The target was a proteinase inhibitor from Pentapetalae.

Target sequence: MSGWPRYPPCASGTCTDVVCCAHGHKLRWPELLGKNGAAAKATIEEENPEVTAEILTPGRVGPPNFCCNRVFVIVDTHGNVTNIPTIG

Starting minibinder sequence: EDDVEEYIRQHNRMSEPGFRFMYQRMKIDFRILKRNPTPENRRLMRQYRRIFRHLRRYRGVDDPELDEMLED

This is the structural model for those sequences.
């Protein structure tokens, strides 16, 4: 079944929450709310090299699974971040 | 083979905080899909409905907002 957009392979192991994914790395970026999406992606991937930040443009959603190596960056039509980017 | 079954299995093993995190994200996502009901998004909404129905039954979710959201 391939109804979802493709993303990097999901790597969650046996983790059952965001804190499990942290392993001493940053897991939330509340300071990026309202910032440019491309800049936010760069910041996230620089600050946690274990994750890929995926920009979701208006009208798009990601898969409804949980991944330790993924941060969704949801942007509005101006390209500005509308969520607090968080591992998951 | 069904991605929905895999998602359900993951949801079933999530801790309470992990479940709440994913549940809120799924509600946001479902609203996005409803606002832009392309054929692809309508298909995705059917998958989300399957997941939500399972979560209501398995985790005992009592959420009137979800009920309203799914009726459309």
């Amino acid at each position: 079944m391939s109804g979802w957009p493709r993303y990097p392979p999901c790597a969650s192991g046996t983790c059952t929450d965001v804190v499990c994914c942290a392993h001493g790395h940053k897991l939330r970026w509340p300071e990026l709310l309202g910032k440019n999406g491309a800049a936010a992606k760069a910041t996230i991937e620089e600050e946690n090299p274990e994750v890929t930040a995926e920009i979701l443009t208006p009208g798009r959603v990601g898969p409804p699974n949980f991944c330790c190596n993924r941060v969704f960056v949801i942007v509005d039509t101006h390209g500005n971040v509308t969520n607090i980017p968080t591992i998951g | 083979e069904d991605d929905v079954e895999e998602y359900i299995r993951q949801h079933n093993r999530m801790s309470e905080p992990g479940f709440r995190f994913m549940y809120q994200r799924m509600k946001i996502d479902f609203r996005i899909l409803k606002r832009n009901p392309t054929p692809e998004n309508r298909r995705l909404m059917r998958q989300y409905r399957r997941i939500f129905r399972h979560l209501r039954r398995y985790r005992g979710v009592d959420d009137p907002e979800l009920d309203e959201m799914l009726e459309d």

All structures and changes in binding were predicted; none was measured.

## Round 1: I28R

I28R was predicted to be neutral for binding. In binder helix 2, I28 had no persistent target contact, and the longer arginine only grazed target I74 and N83. The starting design remained the parent, the best design so far.

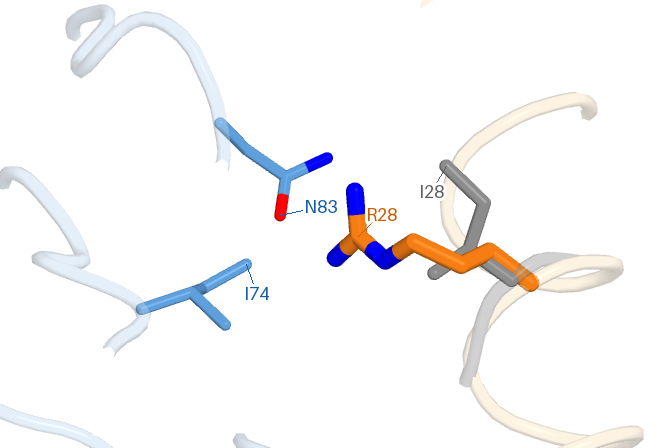
I28R near target I74 and N83, with the old side chain gray, the new one orange and target residues blue. Only one of the repeated predictions is pictured each time, with dashes for its possible hydrogen bonds; only those that persist from model to model count as bonds in the text.

## Round 2: Y7I

With Y7I, predicted binding improved over the parent, and the mutation was carried forward. In helix 1, tyrosine had rested against target W4, P64 and N65, whereas isoleucine met target M1 and P64. A smaller aliphatic group may fit better beside the proline ring.

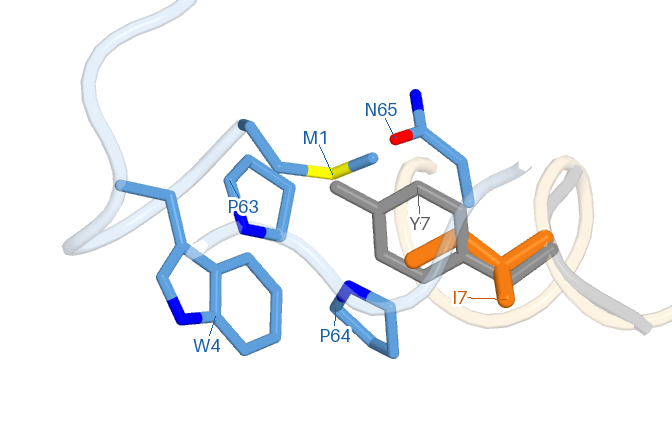
Y7I with target M1, W4, P63, P64 and N65.

## Round 3: S15T, G18D, Y48A

Following S15T, G18D and Y48A, the binder was predicted to bind far more weakly, and it could not be placed reliably on the target. In the parent, loop residue S15 hydrogen-bonded to target T16 and D17, G18 lay beside them, and Y48 in helix 3 engaged target W4, G62 and P64. Crowding, repulsion from target D17 or lost aromatic packing could each have contributed.

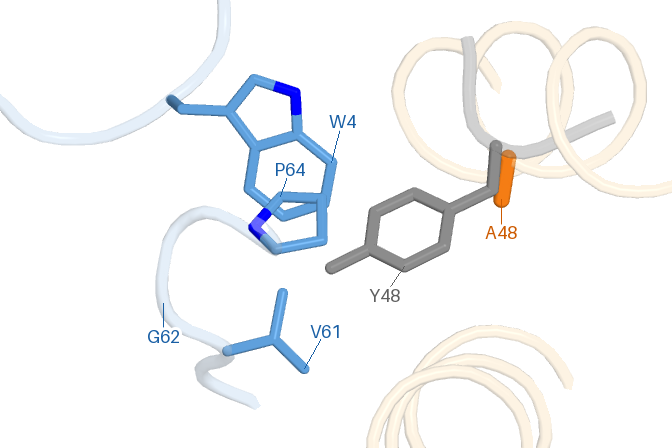
Y48A with target W4, V61, G62 and P64.

## Round 4: L33M

Checked in silico, L33M appeared to make little difference and was not retained. Both side chains reached from helix 2 to target V61, suggesting that either hydrophobic shape served.

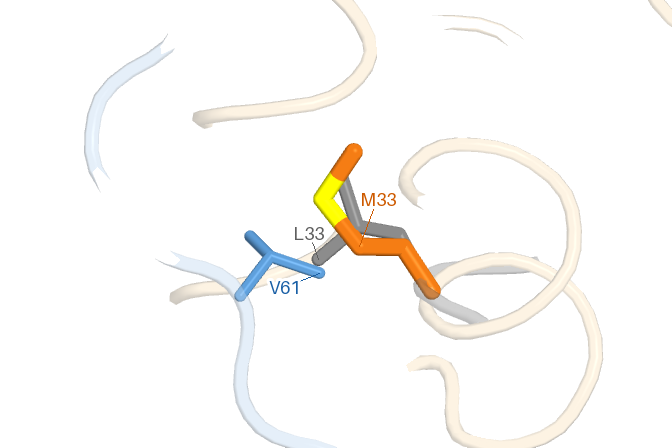
L33M beside target V61.

## Round 5: R25M

R25M was predicted to be highly detrimental to binding. From helix 2, arginine had lain against target F72 and hydrogen-bonded to the backbone of target N65 and G88, despite the like charge of target R70 nearby. Methionine, which cannot donate such bonds, only skimmed target F72 and I74, and binder H11, F21 and M22 also lost contacts. The arginine probably anchored this region.

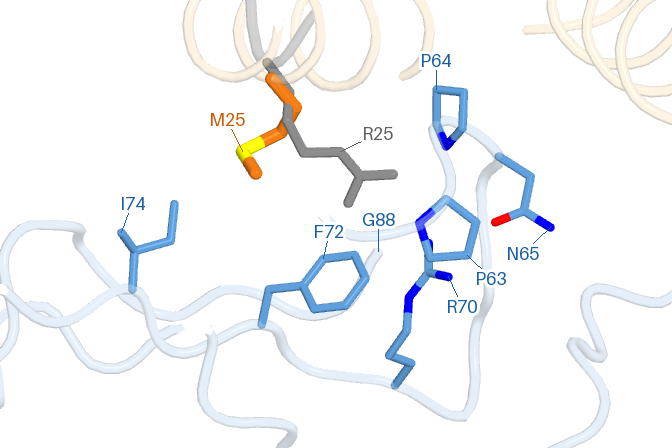
R25M among target residues including N65, R70, F72, I74 and G88.

## Round 6: I28R, L33M, L55N

With I28R, L33M and L55N together, computed binding improved, and this variant became the parent. R28 brushed target I74 and N83, M33 kept the contact with target V61, and position 55 in helix 3 had no steady contact before or after. Binder I7 gained target N65, while M14 lost target T16, and L44 and Y48 lost target W4. These contacts did not explain the gain. I28R and L33M had each been neutral and L55N was not tested alone, so none could be credited individually.

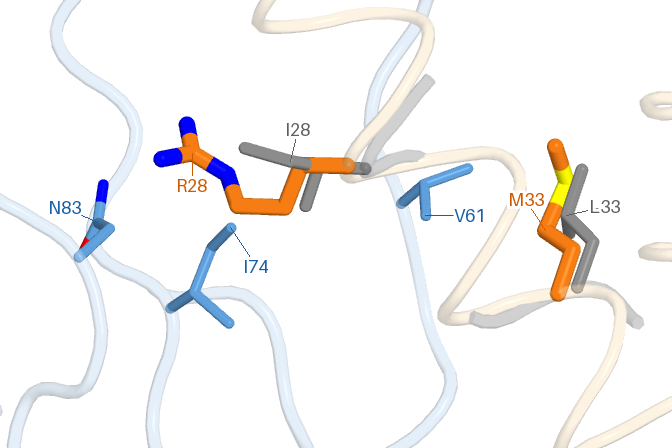
L33M and I28R with target V61, I74 and N83.

## Round 7: H11F, M14E, I51F

After H11F, M14E and I51F, much weaker binding was predicted. Binder H11 had hydrogen-bonded to the backbone of target P64, I51 had touched that proline, and M14 had packed against target F66. None of the replacements held a steady contact. Removing a hydrogen-bond donor, charging a nonpolar contact and adding bulk were all plausible causes.

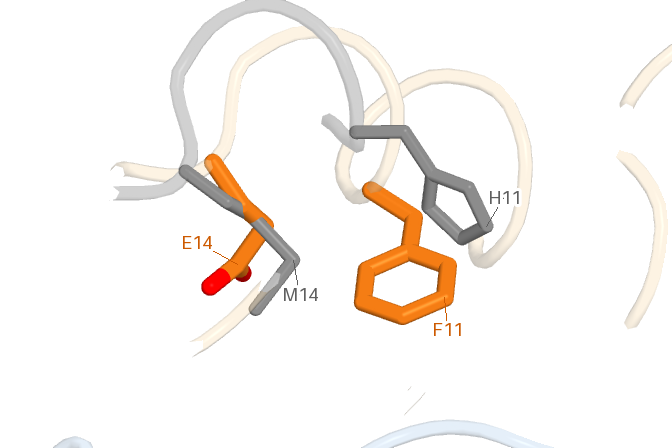
M14E and H11F, with the old binder superimposed on the new pose.

## Round 8: Q10N, F21L, R25K

In silico, the combination of Q10N, F21L and R25K looked like a downgrade. N10 preserved a hydrogen bond to the backbone of target F66. In helix 2, F21 had covered target V18, F66, T86 and G88, of which leucine reached only T86. K25 bonded to the target backbone at G62 and P63 instead of N65 and G88. Similar chemistry apparently did not replace the original shapes.

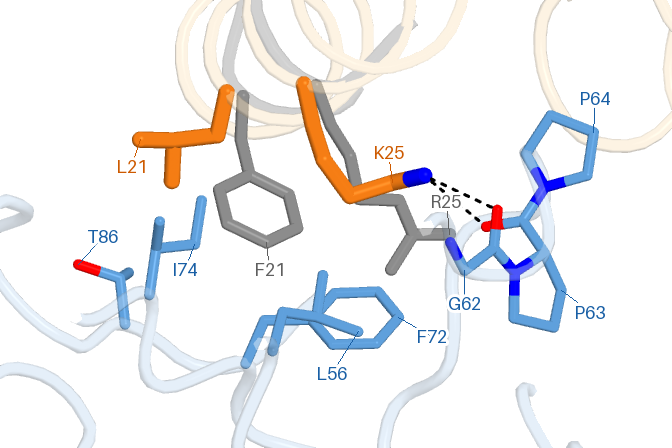
R25K and F21L near target G62, P63, F72 and T86, with the old binder superimposed on the new pose.

## Round 9: D3E

D3E was computed to be neutral, leaving the parent unchanged. Neither acidic side chain, in the binder's N-terminal loop, engaged the target persistently.

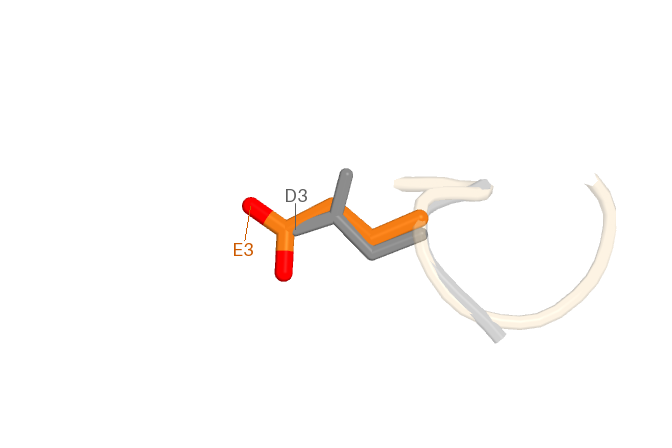
D3E, with no target residue close enough to show.

## Round 10: G18S

With G18S, predicted binding deteriorated sharply relative to the parent. Glycine in helix 2 had only brushed target T16 and D17. Serine pressed against target D17 and hydrogen-bonded to the backbone of target V18, but binder F21 lost target V18, F66 and G88. Even a small side chain here may wedge the neighboring hydrophobic surfaces apart.

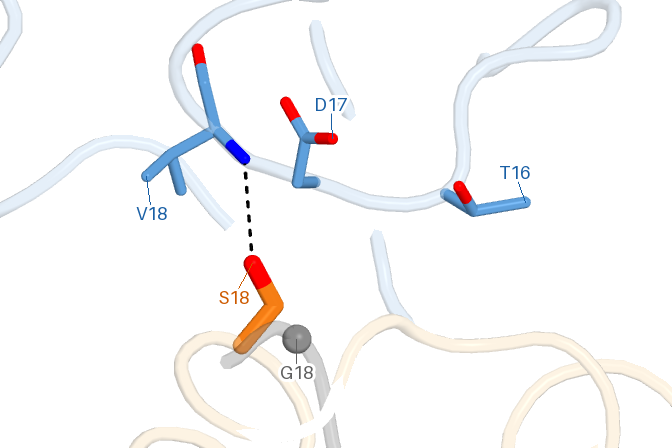
G18S with target T16, D17 and V18.

## Round 11: F21N, R28N, D29S

Following F21N, R28N and D29S, the binder was expected to bind more weakly. N21 lost all the packing of phenylalanine, N28 lost the light contacts of arginine, and S29 still met target V61. Loss of the aromatic ring seemed the likeliest cause, although it was not isolated.

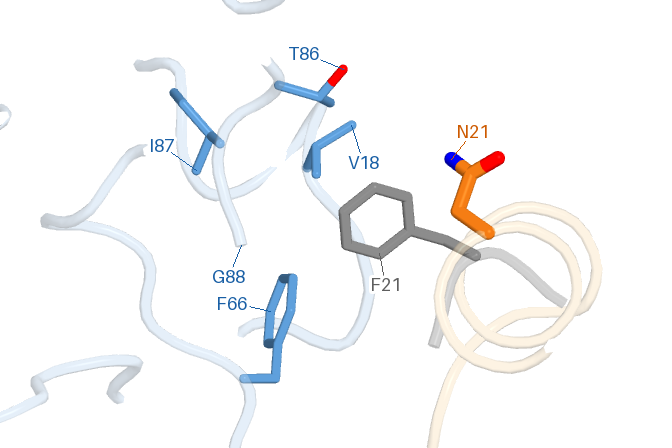
F21N with target V18, F66, T86, I87 and G88.

## Round 12: M22Y

Assessed computationally, M22Y appeared to be a major downgrade. Methionine in helix 2 had fitted against target P64, N65 and F66. Tyrosine added packing with target V18 and G88 and hydrogen bonds to the backbone of target N65 and C67. However, binder S15 and R25 lost bonds to target T16 and N65, respectively, and F21 lost target F66. The rigid ring probably displaced more valuable contacts than it made.

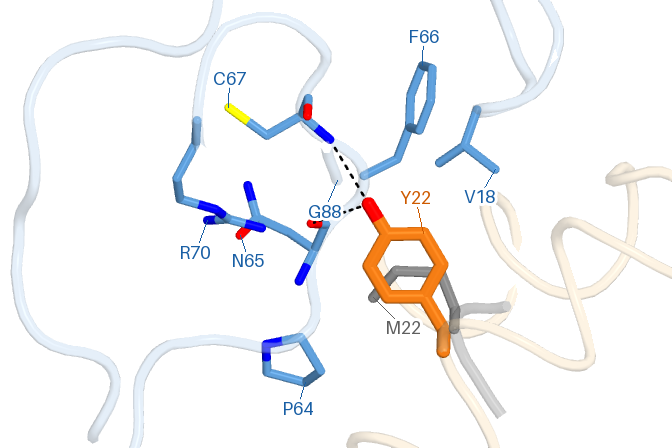
M22Y among target residues including V18, P64, N65, F66 and C67.

## Round 13: S15R

S15R was predicted to be strongly unfavorable. The main-chain hydrogen bond to target T16 survived, but serine's side-chain bonds to target D17 and the T16 backbone disappeared. Arginine formed no salt bridge with target D17, and binder N36 and N41 lost target G59. This site seemed to need a compact hydroxyl more than a complementary charge.

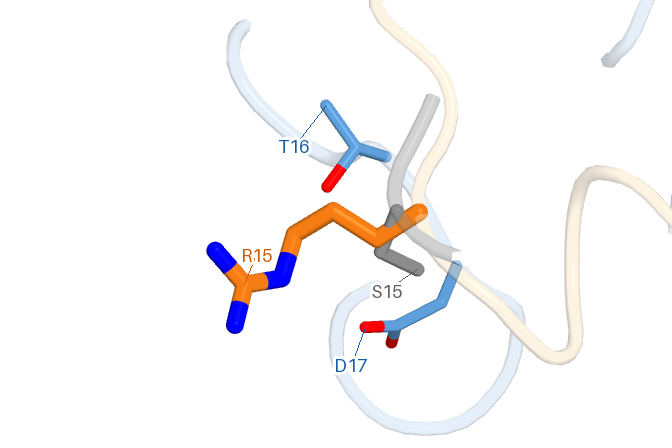
S15R with target T16 and D17.

## Round 14: I7V, M33N, Y48V

With I7V, M33N and Y48V, modelled binding fell far below that of the parent. V7 still contacted target P64 and N65, but N33 scarcely reached target V61. V48 kept target P64 while losing the hydrogen bond to the backbone of target G62. Reduced hydrophobic coverage of this target loop may have been responsible.

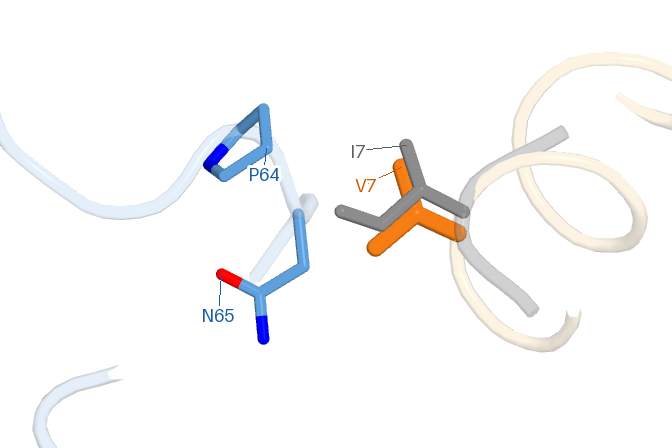
I7V with target P64 and N65.

## Round 15: S15N, R25E, R28E

After S15N, R25E and R28E, far weaker binding was predicted, and no reliable bound arrangement emerged. Binder positions 15 and 25 had each been sensitive to single mutations. Glutamate cannot donate the hydrogen bonds that R25 made, which probably outweighed any attraction to target R70.

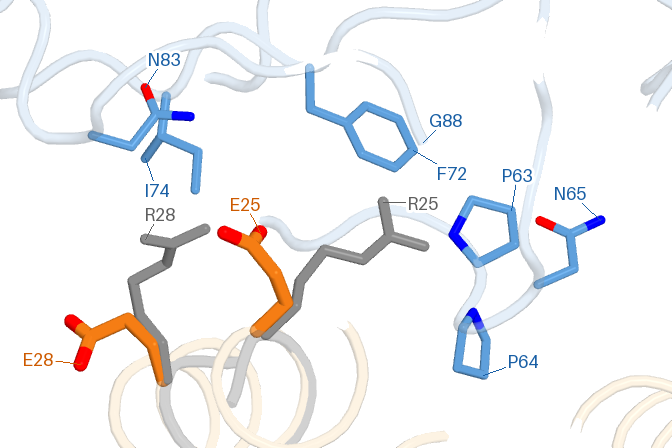
R25E and R28E near target N65, F72, I74, N83 and G88, with the variant superimposed on the parent's pose.

## Round 16: Y48F

Checked in silico, Y48F looked equivalent to the parent and was not retained. Phenylalanine stayed against target P64 but gave up the bond to the backbone of target G62, suggesting that the hydroxyl was dispensable.

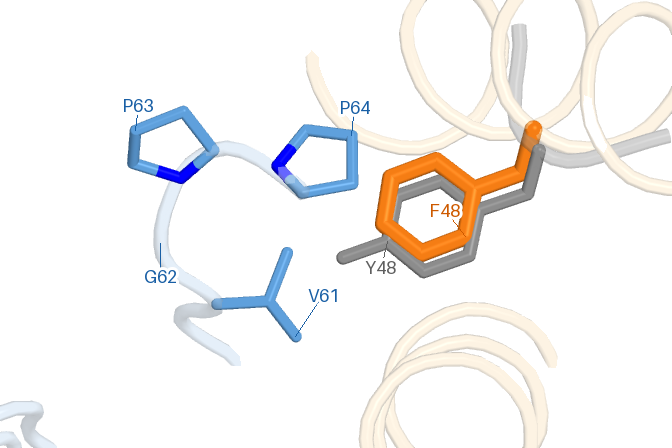
Y48F with target V61, G62, P63 and P64.

## Round 17: Q10I

Q10I was predicted to be a large loss for binding. From helix 1, glutamine had hydrogen-bonded to target S12 and the backbone of target F66, whereas isoleucine offered only packing against target T16 and F66. Binder H11 and S15 also lost bonds to the target backbone, so the amide may have supported a wider polar network.

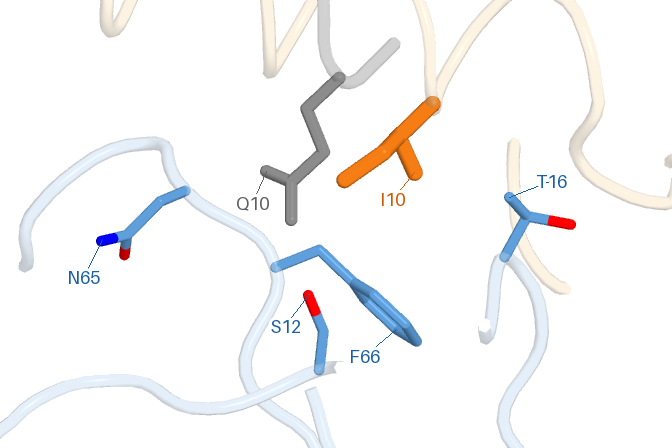
Q10I with target S12, T16, N65 and F66.

## Round 18: V61I

With binder V61I, predicted binding improved over the parent, and the mutation was kept. This loop residue, distinct from target V61, had no persistent target contact in either form, so the contacts left the gain unexplained.

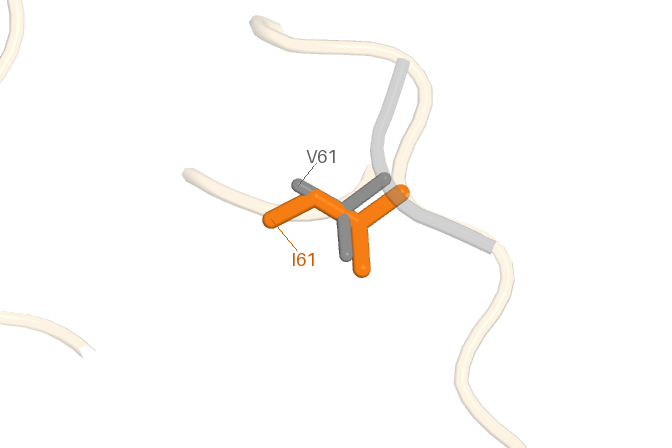
Binder V61I, with no target residue close enough to show.

## Final design

The best design carried Y7I, I28R, L33M, L55N and V61I. It was predicted to bind far better than the starting design, with a confidently modelled interface in which R28 lay against target I74 and hydrogen-bonded to target T82.

Final sequence: EDDVEEIIRQHNRMSEPGFRFMYQRMKRDFRIMKRNPTPENRRLMRQYRRIFRHNRRYRGIDDPELDEMLED

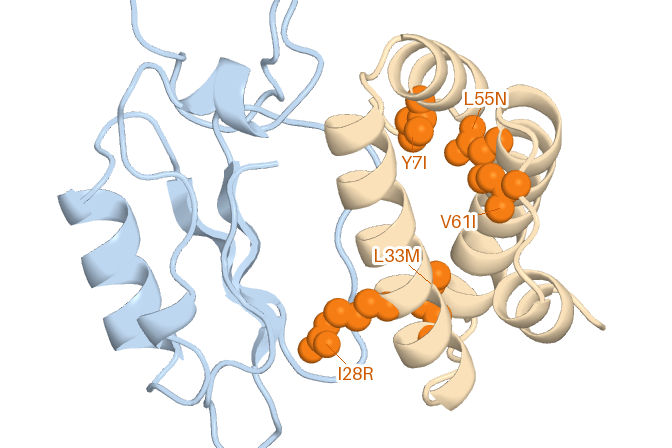
The final complex, with the target pale blue, the binder pale orange and side chains that differ from the start as orange spheres.

## What the predictions favored

The predictions favored hydrogen bonds to the backbone of the target's loops: an amide at binder position 10 for target F66, histidine at 11 for target P64, serine at 15 for target T16 (and the D17 side chain), and arginine at 25 for target N65 and G88.

Around these bonds, they favored close hydrophobic packing, with glycine at binder position 18 leaving room for F21, flexible methionine at 22 against target P64 to F66, and isoleucine over tyrosine at 7. Leucine or methionine served at 33, and tyrosine or phenylalanine at 48. Support for binder H11, M14 and F21 came only from contacts and combined mutations.

The predictions disfavored a side chain at 18, bulkier residues at 15 or 22, and nonpolar replacements at 10 or 25. New contacts generally did not help when they came at the expense of this central network.